# Editing a nanobody against a Tsukamurella DUF1877 domain-containing protein

Target sequence: MSVIACYYRLAPAEYAALYDAGFDPDAWDENADRLEAEGRSVDIDQAHEALEAVLRAQGTAVPVVYAGRPVEDTEIGYGPIMLIPPHEVEAAAAALEARPAEAVITRETVRAAAGIGPVDDWSSADGLDYLRSAHSCLRTLYGAAHRSRQLVVLIMQ

Starting nanobody (VHH): QVQLVESGGGLVQAGGSLRLSCAASGSISKLFTMGWYRQAPGKQRDFLAVIYPFGGTKYADSVKGRFTISRDNAKNTAYLQMNSLKVEDTAVYYCAAREFGTTVFDYWGQGTQVTVSS

A model of the two together, with the target as the first chain:
Amino acid sequence: MSVIACYYRLAPAEYAALYDAGFDPDAWDENADRLEAEGRSVDIDQAHEALEAVLRAQGTAVPVVYAGRPVEDTEIGYGPIMLIPPHEVEAAAAALEARPAEAVITRETVRAAAGIGPVDDWSSADGLDYLRSAHSCLRTLYGAAHRSRQLVVLIMQ
Amino acid sequence: QVQLVESGGGLVQAGGSLRLSCAASGSISKLFTMGWYRQAPGKQRDFLAVIYPFGGTKYADSVKGRFTISRDNAKNTAYLQMNSLKVEDTAVYYCAAREFGTTVFDYWGQGTQVTVSS
């Protein structure tokens, strides 16, 4: 079974409403559909393990890919919903802005992800493009969330 | 411009199999995600399966174990192998595609009819 990582940016009031409803699966599905239609979500596919490995090897001090804290009594896919509050969103946004994807993800740096994820060797042009695209998508999501004083929810599915 | 062309639909008896193809052409990156949907008369379009650039897949519960999505990246083509077909699978089947990172399918084919007879 393939696990993908999906990130949703929402206002604190939107999150509070979902939390107060107990993260009912139907309520979550409706909100996820709306957030997706509004361009407030990112799916980095299966890139999460390899991107995490590269960022850790590069000395990224703050959580970016596997970020946030678990929301108690939630289970959507492969674990609980992960909440990334606005101050952690700010830190992740800053970390992603500090260097462009092409500088973080190179033939050399992806050696840290050898054998991690869906491919053994990420140094091909397609492999580099995949991880760089994931980096850029997260940079855009966290940046927009920070500018709008939003939080981020991570769902592993 | 991205164009998706489905093929392989037709009439099949219940219990039978069909294989649908969806060829993508135009200005699409190699990192696109492809999926299959269907729409029966009078119903909303239903998700069936999705395949990611490096082969990860997800399926709707209603088709899990009977349908298999696959792709050939050299041909920019996705396939839907449909086994143990039921009359309830009768629908127009649509191929869809989206760029990496997005969560909404923006590119759709014209559809191919699958009719399962009892």
């Amino acid at each position: 079974m393939s696990v993908i990582a999906c990130y949703y940016r929402l206002a604190p009031a939107e999150y509070a409403a979902l939390y107060d409803a107990g993260f009912d699966p139907d309520a979550w599905d409706e909100n996820a559909d709306r957030l997706e239609a509004e361009g407030r979500s990112v799916d980095i596919d299966q890139a999460h393990e390899a991107l995490e490995a590269v960022l850790r090897a590069q000395g990224t001090a703050v959580p970016v890919v596997y970020a946030g804290r678990p929301v108690e009594d939630t289970e959507i896919g492969y674990g609980p919903i992960m909440l990334i509050p606005p101050h952690e969103v700010e830190a992740a946004a800053a970390a992603l802005e500090a260097r462009p994807a092409e500088a973080v993800i190179t033939r050399e740096t992806v050696r840290a992800a050898a054998g991690i994820g869906p491919v053994d060797d990420w140094s091909s042009a397609d492999g580099l493009d995949y991880l760089r695209s994931a980096h850029s998508c997260l940079r855009t999501l966290y940046g927009a969330a920070h500018r709008s004083r939003q939080l981020v929810v991570l769902i592993m599915q | 411009q991205v164009q998706l062309v489905e093929s392989g639909g037709g009439l099949v008896q219940a219990g039978g199999s069909l294989r649908l193809s969806c060829a993508a052409s135009g200005s699409i990156s190699k990192l696109f995600t492809m999926g299959w949907y269907r729409q029966a008369p009078g119903k909303q379009r239903d998700f069936l399966a999705v395949i990611y650039p490096f082969g990860g897949t997800k399926y709707a519960d209603s088709v899990k174990g009977r349908f298999t999505i696959s792709r050939d990246n050299a041909k920019n083509t996705a396939y839907l192998q449909m086994n143990s077909l039921k009359v309830e699978d009768t629908a127009v089947y649509y191929c869809a595609a989206r760029e990496f990172g997005t969560t909404v399918f923006d590119y759709w084919g014209q559809g191919t009819q699958v009719t399962v007879s009892s």

Residues are numbered sequentially along each chain, without an antibody numbering scheme. All structures and outcomes were computational predictions, untested by experiment.

The target site included a strand bearing acidic Asp43 and Asp45, a helical surface around Tyr130, and a loop presenting Pro118, Val119 and Trp122. The binder reached it through CDR1 (around position 31), CDR2 (around 54) and CDR3 (around 100). Each trial edited the best design so far, called the parent sequence.

## Trial 1: Leu31Lys + Tyr52Ser + Gly55Tyr

Binder Leu31 lay against target Asp129 and Tyr130, and binder Tyr52 against target Ile4 and Asp45. Binder Gly55 had no stable partner. Here the edits sharply lowered predicted binding. No reliable pose emerged, perhaps because two packing side chains were lost together.

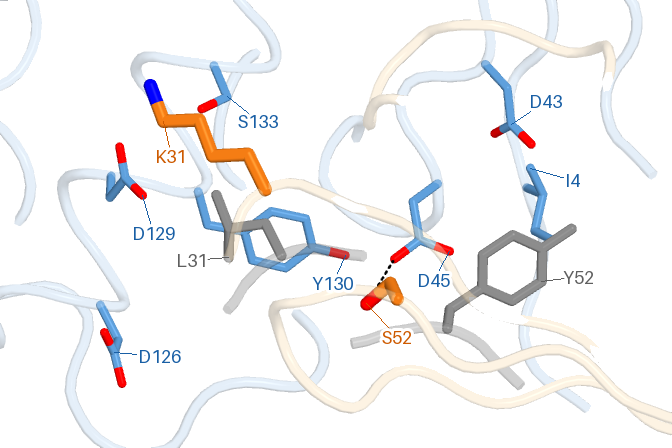
Leu31Lys and Tyr52Ser near target Ile4, Asp45 and Tyr130, with old side chains gray, new ones orange and target residues blue. Dashes in these pictures mark polar contacts in a single prediction; the text goes by what most predictions agree on, which may be fewer bonds.

## Trial 2: Leu31Val + Thr57Ile + Arg98Tyr

Besides Leu31, this trial changed binder Thr57, which grazed target Ser2, and binder Arg98, which formed a salt bridge with target Asp43. Predicted binding under these edits was severely impaired. The binder could not be placed confidently, with the missing charge pair a plausible cause.

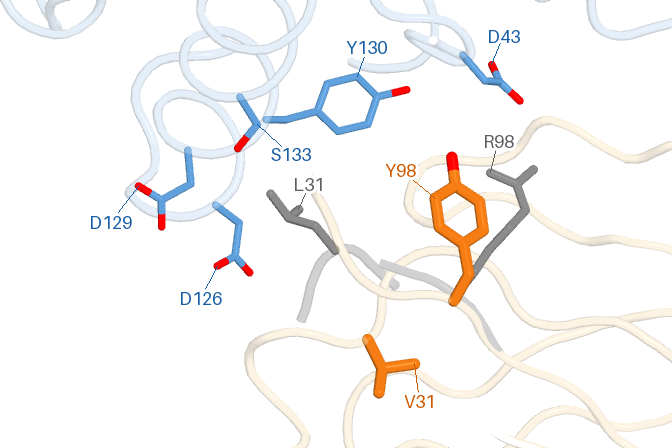
Leu31Val and Arg98Tyr, overlaid on the parent pose, near target Asp43 and Tyr130.

## Trial 3: Leu31Glu + Gly56Asn

Binder Leu31 touched the target helix, and the backbone of binder Gly56 hydrogen-bonded to target Gln46. Introducing this pair greatly decreased predicted affinity. The pose was uncertain, but glutamate may have been repelled by target Asp129.

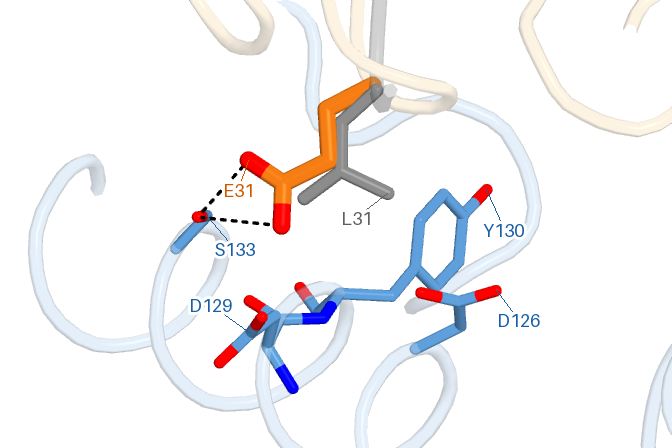
Leu31Glu beside target Asp126, Asp129 and Tyr130.

## Trial 4: Phe32Tyr + Phe54Tyr + Thr102Asn

Binder Phe54 nestled among target Pro118, Val119, Trp122 and Tyr130. Binder Phe32 lacked a steady contact, and Thr102 brushed target Asp43. Here the edits raised predicted binding, and all three were carried forward.

The new side chains kept the old contact pattern, while binder Tyr52 gained a hydrogen bond to target Asp43. A subtle loop adjustment may have helped, but no single edit could be credited.

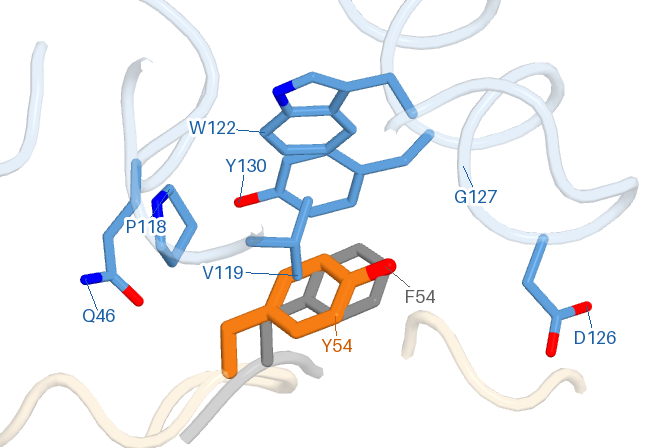
Phe54Tyr among target Pro118, Val119, Trp122 and Tyr130.

## Trial 5: Lys30Ser + Pro53Ile + Phe100Met

Binder Lys30 formed a salt bridge with target Asp126, and binder Pro53 touched target Tyr130. Binder Phe100 sat between the target's strand (Ile44, Asp45) and helix (Tyr130, Ser133, Ala134, Cys137). Modelled binding under these edits was impaired.

Binder Ile53 added a backbone hydrogen bond to target Asp45. That gain was probably outweighed by losing the salt bridge, the Cys137 contact and binder Tyr52's hydrogen bond.

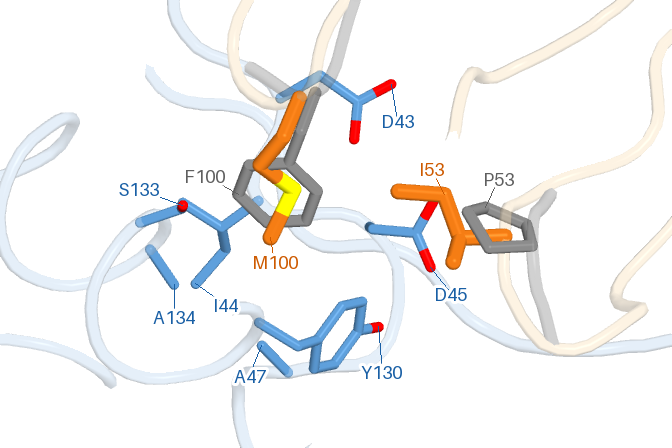
Phe100Met and Pro53Ile near target Ile44, Asp45 and Tyr130.

## Trial 6: Leu31Glu + Tyr52Phe + Tyr54Phe

On the binder, Leu31 met the target helix, Tyr52 hydrogen-bonded to target Asp43, and Tyr54 rested against the target loop. Introducing these edits greatly decreased computed affinity. No dependable pose remained. Phenylalanine at 54 had been tolerated before, so the added negative charge or the hydroxyl missing from 52 seemed likelier causes.

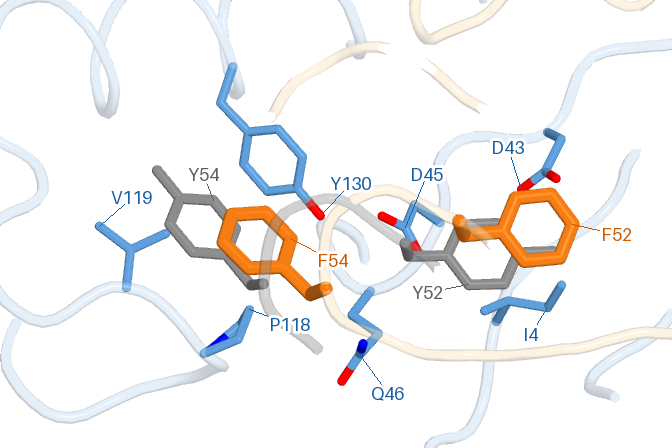
Tyr54Phe and Tyr52Phe near target Asp43, Pro118 and Tyr130.

## Trial 7: Tyr52Trp + Gly56Ala

Binder Tyr52 contacted target Ile4, Asp43 and Asp45, while binder Gly56 offered only its backbone bond to target Gln46. Here the pair raised predicted binding and entered the parent sequence.

Tryptophan kept tyrosine's contacts, including the hydrogen bond. Alanine retained the backbone bond and added packing against target Ile4 and Gln46, although binder Lys58 left Ile4. The new methyl group may have filled a small gap.

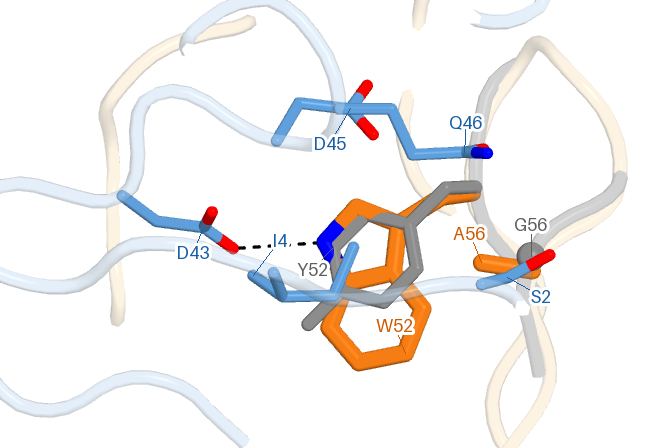
Tyr52Trp and Gly56Ala beside target Ile4, Asp43 and Gln46.

## Trial 8: Trp52Tyr + Pro53Ile + Phe100Met

In the binder, Trp52 bonded to target Asp43, Pro53 now only grazed target Asp45, and Phe100 lay between strand and helix. Predicted binding under these edits was improved, and all were kept.

Binder Tyr52 held the hydrogen bond, Met100 retained most of phenylalanine's partners, and Ile53 and Tyr32 gained packing against target Tyr130. Binder Lys58 settled against target Gln157, while binder Leu31 and Thr103 shed contacts. Repacking around Tyr130 may have helped. Two of these edits had appeared in trial 5, casting suspicion on Lys30Ser there, though the parent sequences differed.

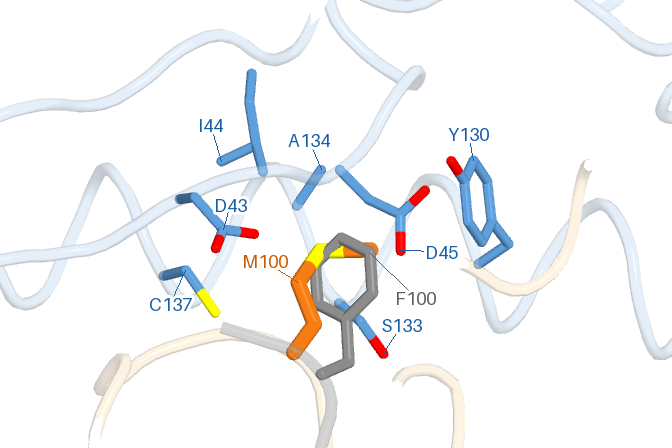
Phe100Met among target Ile44, Tyr130, Ala134 and Cys137.

## Trial 9: Tyr52Glu + Lys58Phe + Val104Thr

Binder Tyr52 faced the acidic target strand, Lys58 touched target Ile4 and Gln157, and binder Val104 skimmed target Glu36 and Ala37. Here the edits sharply lowered modelled binding. Placement became unreliable, possibly because glutamate faced two aspartates.

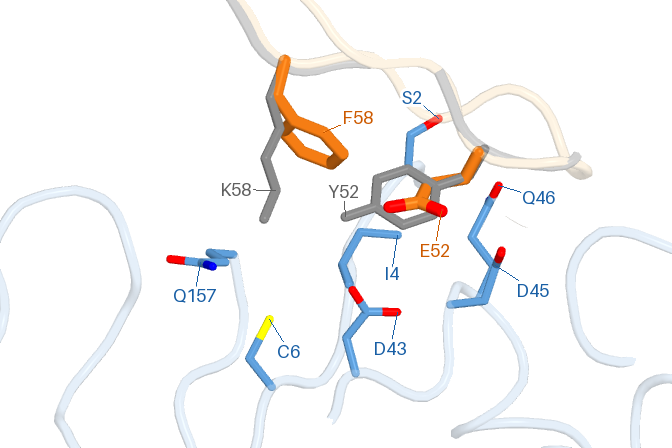
Tyr52Glu and Lys58Phe, overlaid on the parent pose, near target Asp43, Asp45 and Gln157.

## Trial 10: Met100Glu + Gly101Asn + Asn102Lys

Binder Met100 occupied the pocket between strand and helix, Gly101 hydrogen-bonded backbone to backbone with target Asp43, and binder Asn102 made only glancing contacts. Computed binding under these edits was severely impaired. No clear pose was found. Burying a charge in methionine's place would probably have been costly.

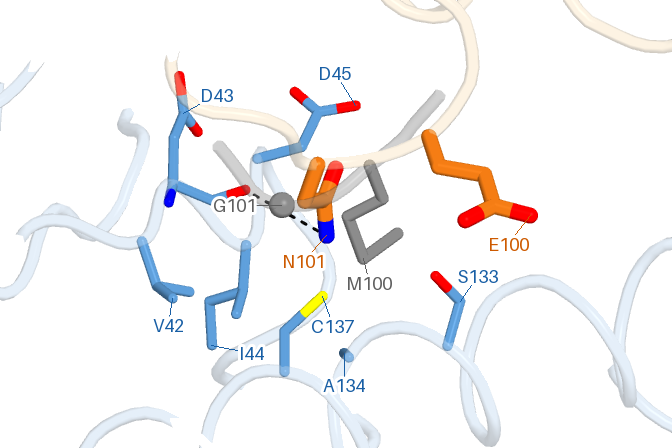
Gly101Asn and Met100Glu near target Asp43, Ile44 and Cys137.

## Trial 11: Tyr54Ala + Gly101Ser

Binder Tyr54 covered the target's hydrophobic loop, and binder Gly101 paired with the strand. Introducing these edits greatly decreased predicted affinity.

Alanine lost target Val119, Trp122 and Tyr130, and serine lost the backbone pairing. New backbone bonds from binder positions 53 and 54 to target Asp45 apparently could not compensate.

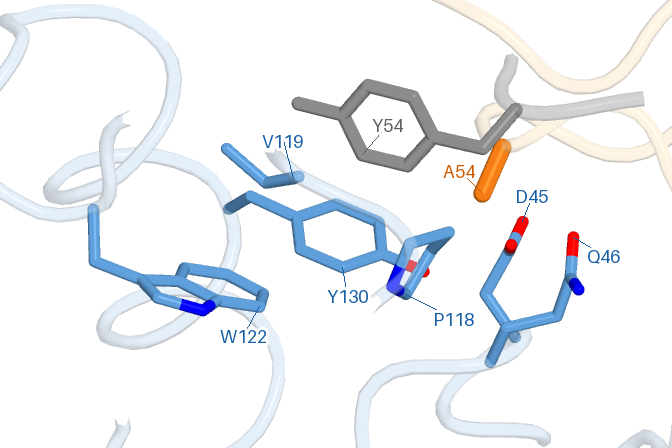
Tyr54Ala near target Pro118, Val119, Trp122 and Tyr130.

## Trial 12: Ala56Leu + Arg98Met

Binder Ala56 touched target Ile4 and Gln46, and binder Arg98 paired with target Asp43. Here the edits steeply lowered predicted binding.

Leucine reached target Ser2 and Val3 but lost the backbone bond to Gln46. Methionine found no stable partner, and binder Tyr52 lost its hydrogen bond. The weakened hold on Asp43 was a likely cause.

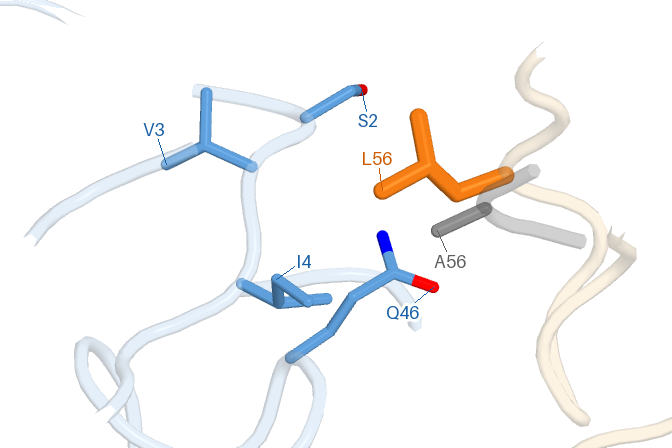
Ala56Leu beside target Ser2, Val3, Ile4 and Gln46.

## Trial 13: Lys58Met + Gly101Glu

Binder Lys58 lay against target Ile4 and Gln157, and binder Gly101 against the backbone of target Asp43. Predicted binding under this pair was badly impaired. The pose was unresolved, but glutamate plausibly brought both crowding and repulsion to the strand.

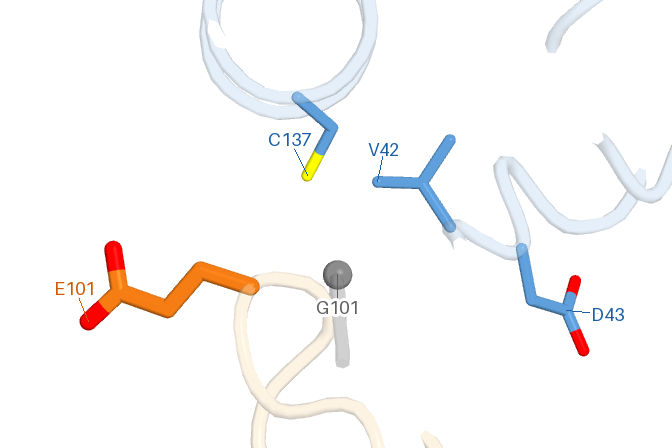
Gly101Glu near target Val42, Asp43 and Cys137.

## Trial 14: Met100Gly + Thr103Ser

Binder Met100 filled its pocket, while Thr103 hydrogen-bonded to target Ser41 and touched Asp43. Introducing the smaller residues greatly decreased modelled affinity. No trustworthy pose resulted, probably because glycine left the pocket empty.

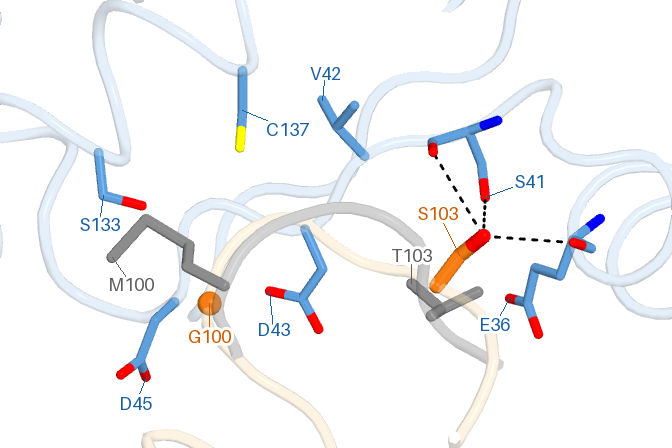
Met100Gly and Thr103Ser near target Ser41, Asp43 and Cys137.

## Trial 15: Asn102Asp + Thr103Ile

Binder Asn102 lightly touched the area around target Ser41, the hydrogen-bond partner of binder Thr103. Here the edits lowered predicted binding.

Aspartate remained peripheral, while isoleucine met target Glu36 and Val42 without the hydrogen bond. Either the missing hydroxyl or the added charge near Glu36 could explain the decline.

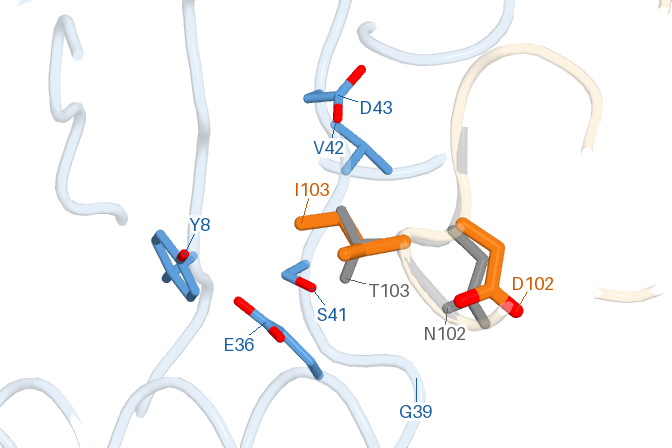
Thr103Ile and Asn102Asp near target Glu36, Ser41 and Val42.

## Trial 16: Ala56Leu + Met100Phe

Binder Ala56 adjoined target Ile4 and Gln46, and binder Met100 bridged strand and helix. Predicted binding under this pair was roughly preserved, and the parent sequence stayed unchanged.

Leucine again lost the backbone bond, while phenylalanine added contact with target Asp45. Gains and losses may have balanced. Tolerance of leucine here pointed toward Arg98Met as the main problem in trial 12.

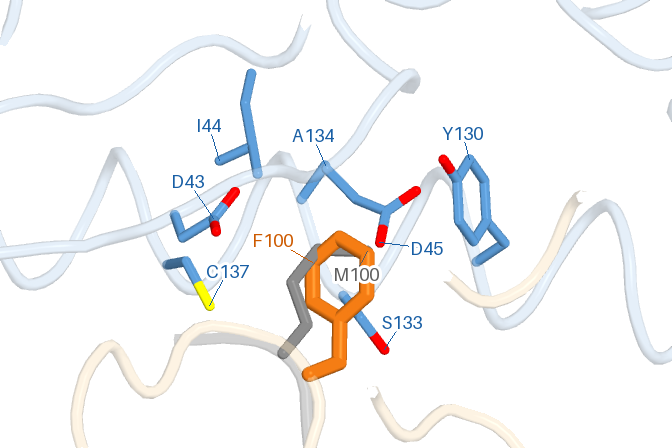
Met100Phe among target Ile44, Asp45, Tyr130 and Cys137.

## Trial 17: Ala56Gly + Gly101Tyr + Thr103Glu

Binder Ala56, Gly101 and Thr103 hydrogen-bonded to target Gln46, Asp43 and Ser41, respectively. Introducing these edits sharply decreased computed affinity. The binder had no well-defined placement, perhaps because added bulk and negative charge disrupted its approach to the strand.

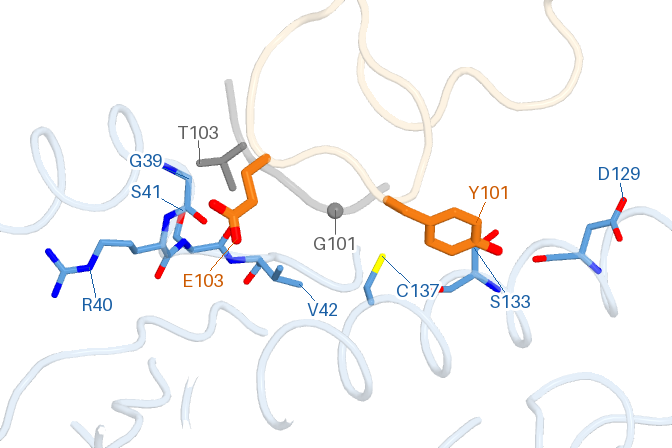
Gly101Tyr and Thr103Glu, overlaid on the parent pose, near target Ser41, Val42 and Cys137.

## The final design and what the target wanted

The best design came from trial 8 and was predicted to bind far better than the start. It carried Phe32Tyr + Pro53Ile + Phe54Tyr + Gly56Ala + Phe100Met + Thr102Asn.

Final sequence: QVQLVESGGGLVQAGGSLRLSCAASGSISKLYTMGWYRQAPGKQRDFLAVIYIYGATKYADSVKGRFTISRDNAKNTAYLQMNSLKVEDTAVYYCAAREMGNTVFDYWGQGTQVTVSS

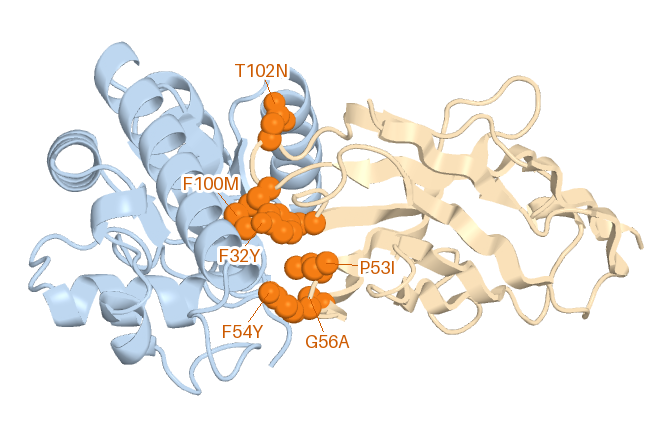
The final complex, with the target pale blue, the binder pale orange and side chains that differ from the start as orange spheres.

Along the target's acidic strand, the predictions favored a binder with Arg98 for a salt bridge, tyrosine or tryptophan at 52 to donate a hydrogen bond, Gly101 for close backbone pairing, and Thr103 to bond with target Ser41.

Around target Tyr130, they favored an aromatic ring at binder position 54 and methionine or phenylalanine at 100, supported by Ile53 and Tyr32. Binder Ala56 and Lys58 covered target Ile4.

The predictions disfavored variants that added acidic side chains to this already acidic site, stripped the bulk from binder positions 54 or 100, enlarged Gly101 or replaced Arg98. Because every trial combined edits, these preferences for individual positions remained inferences.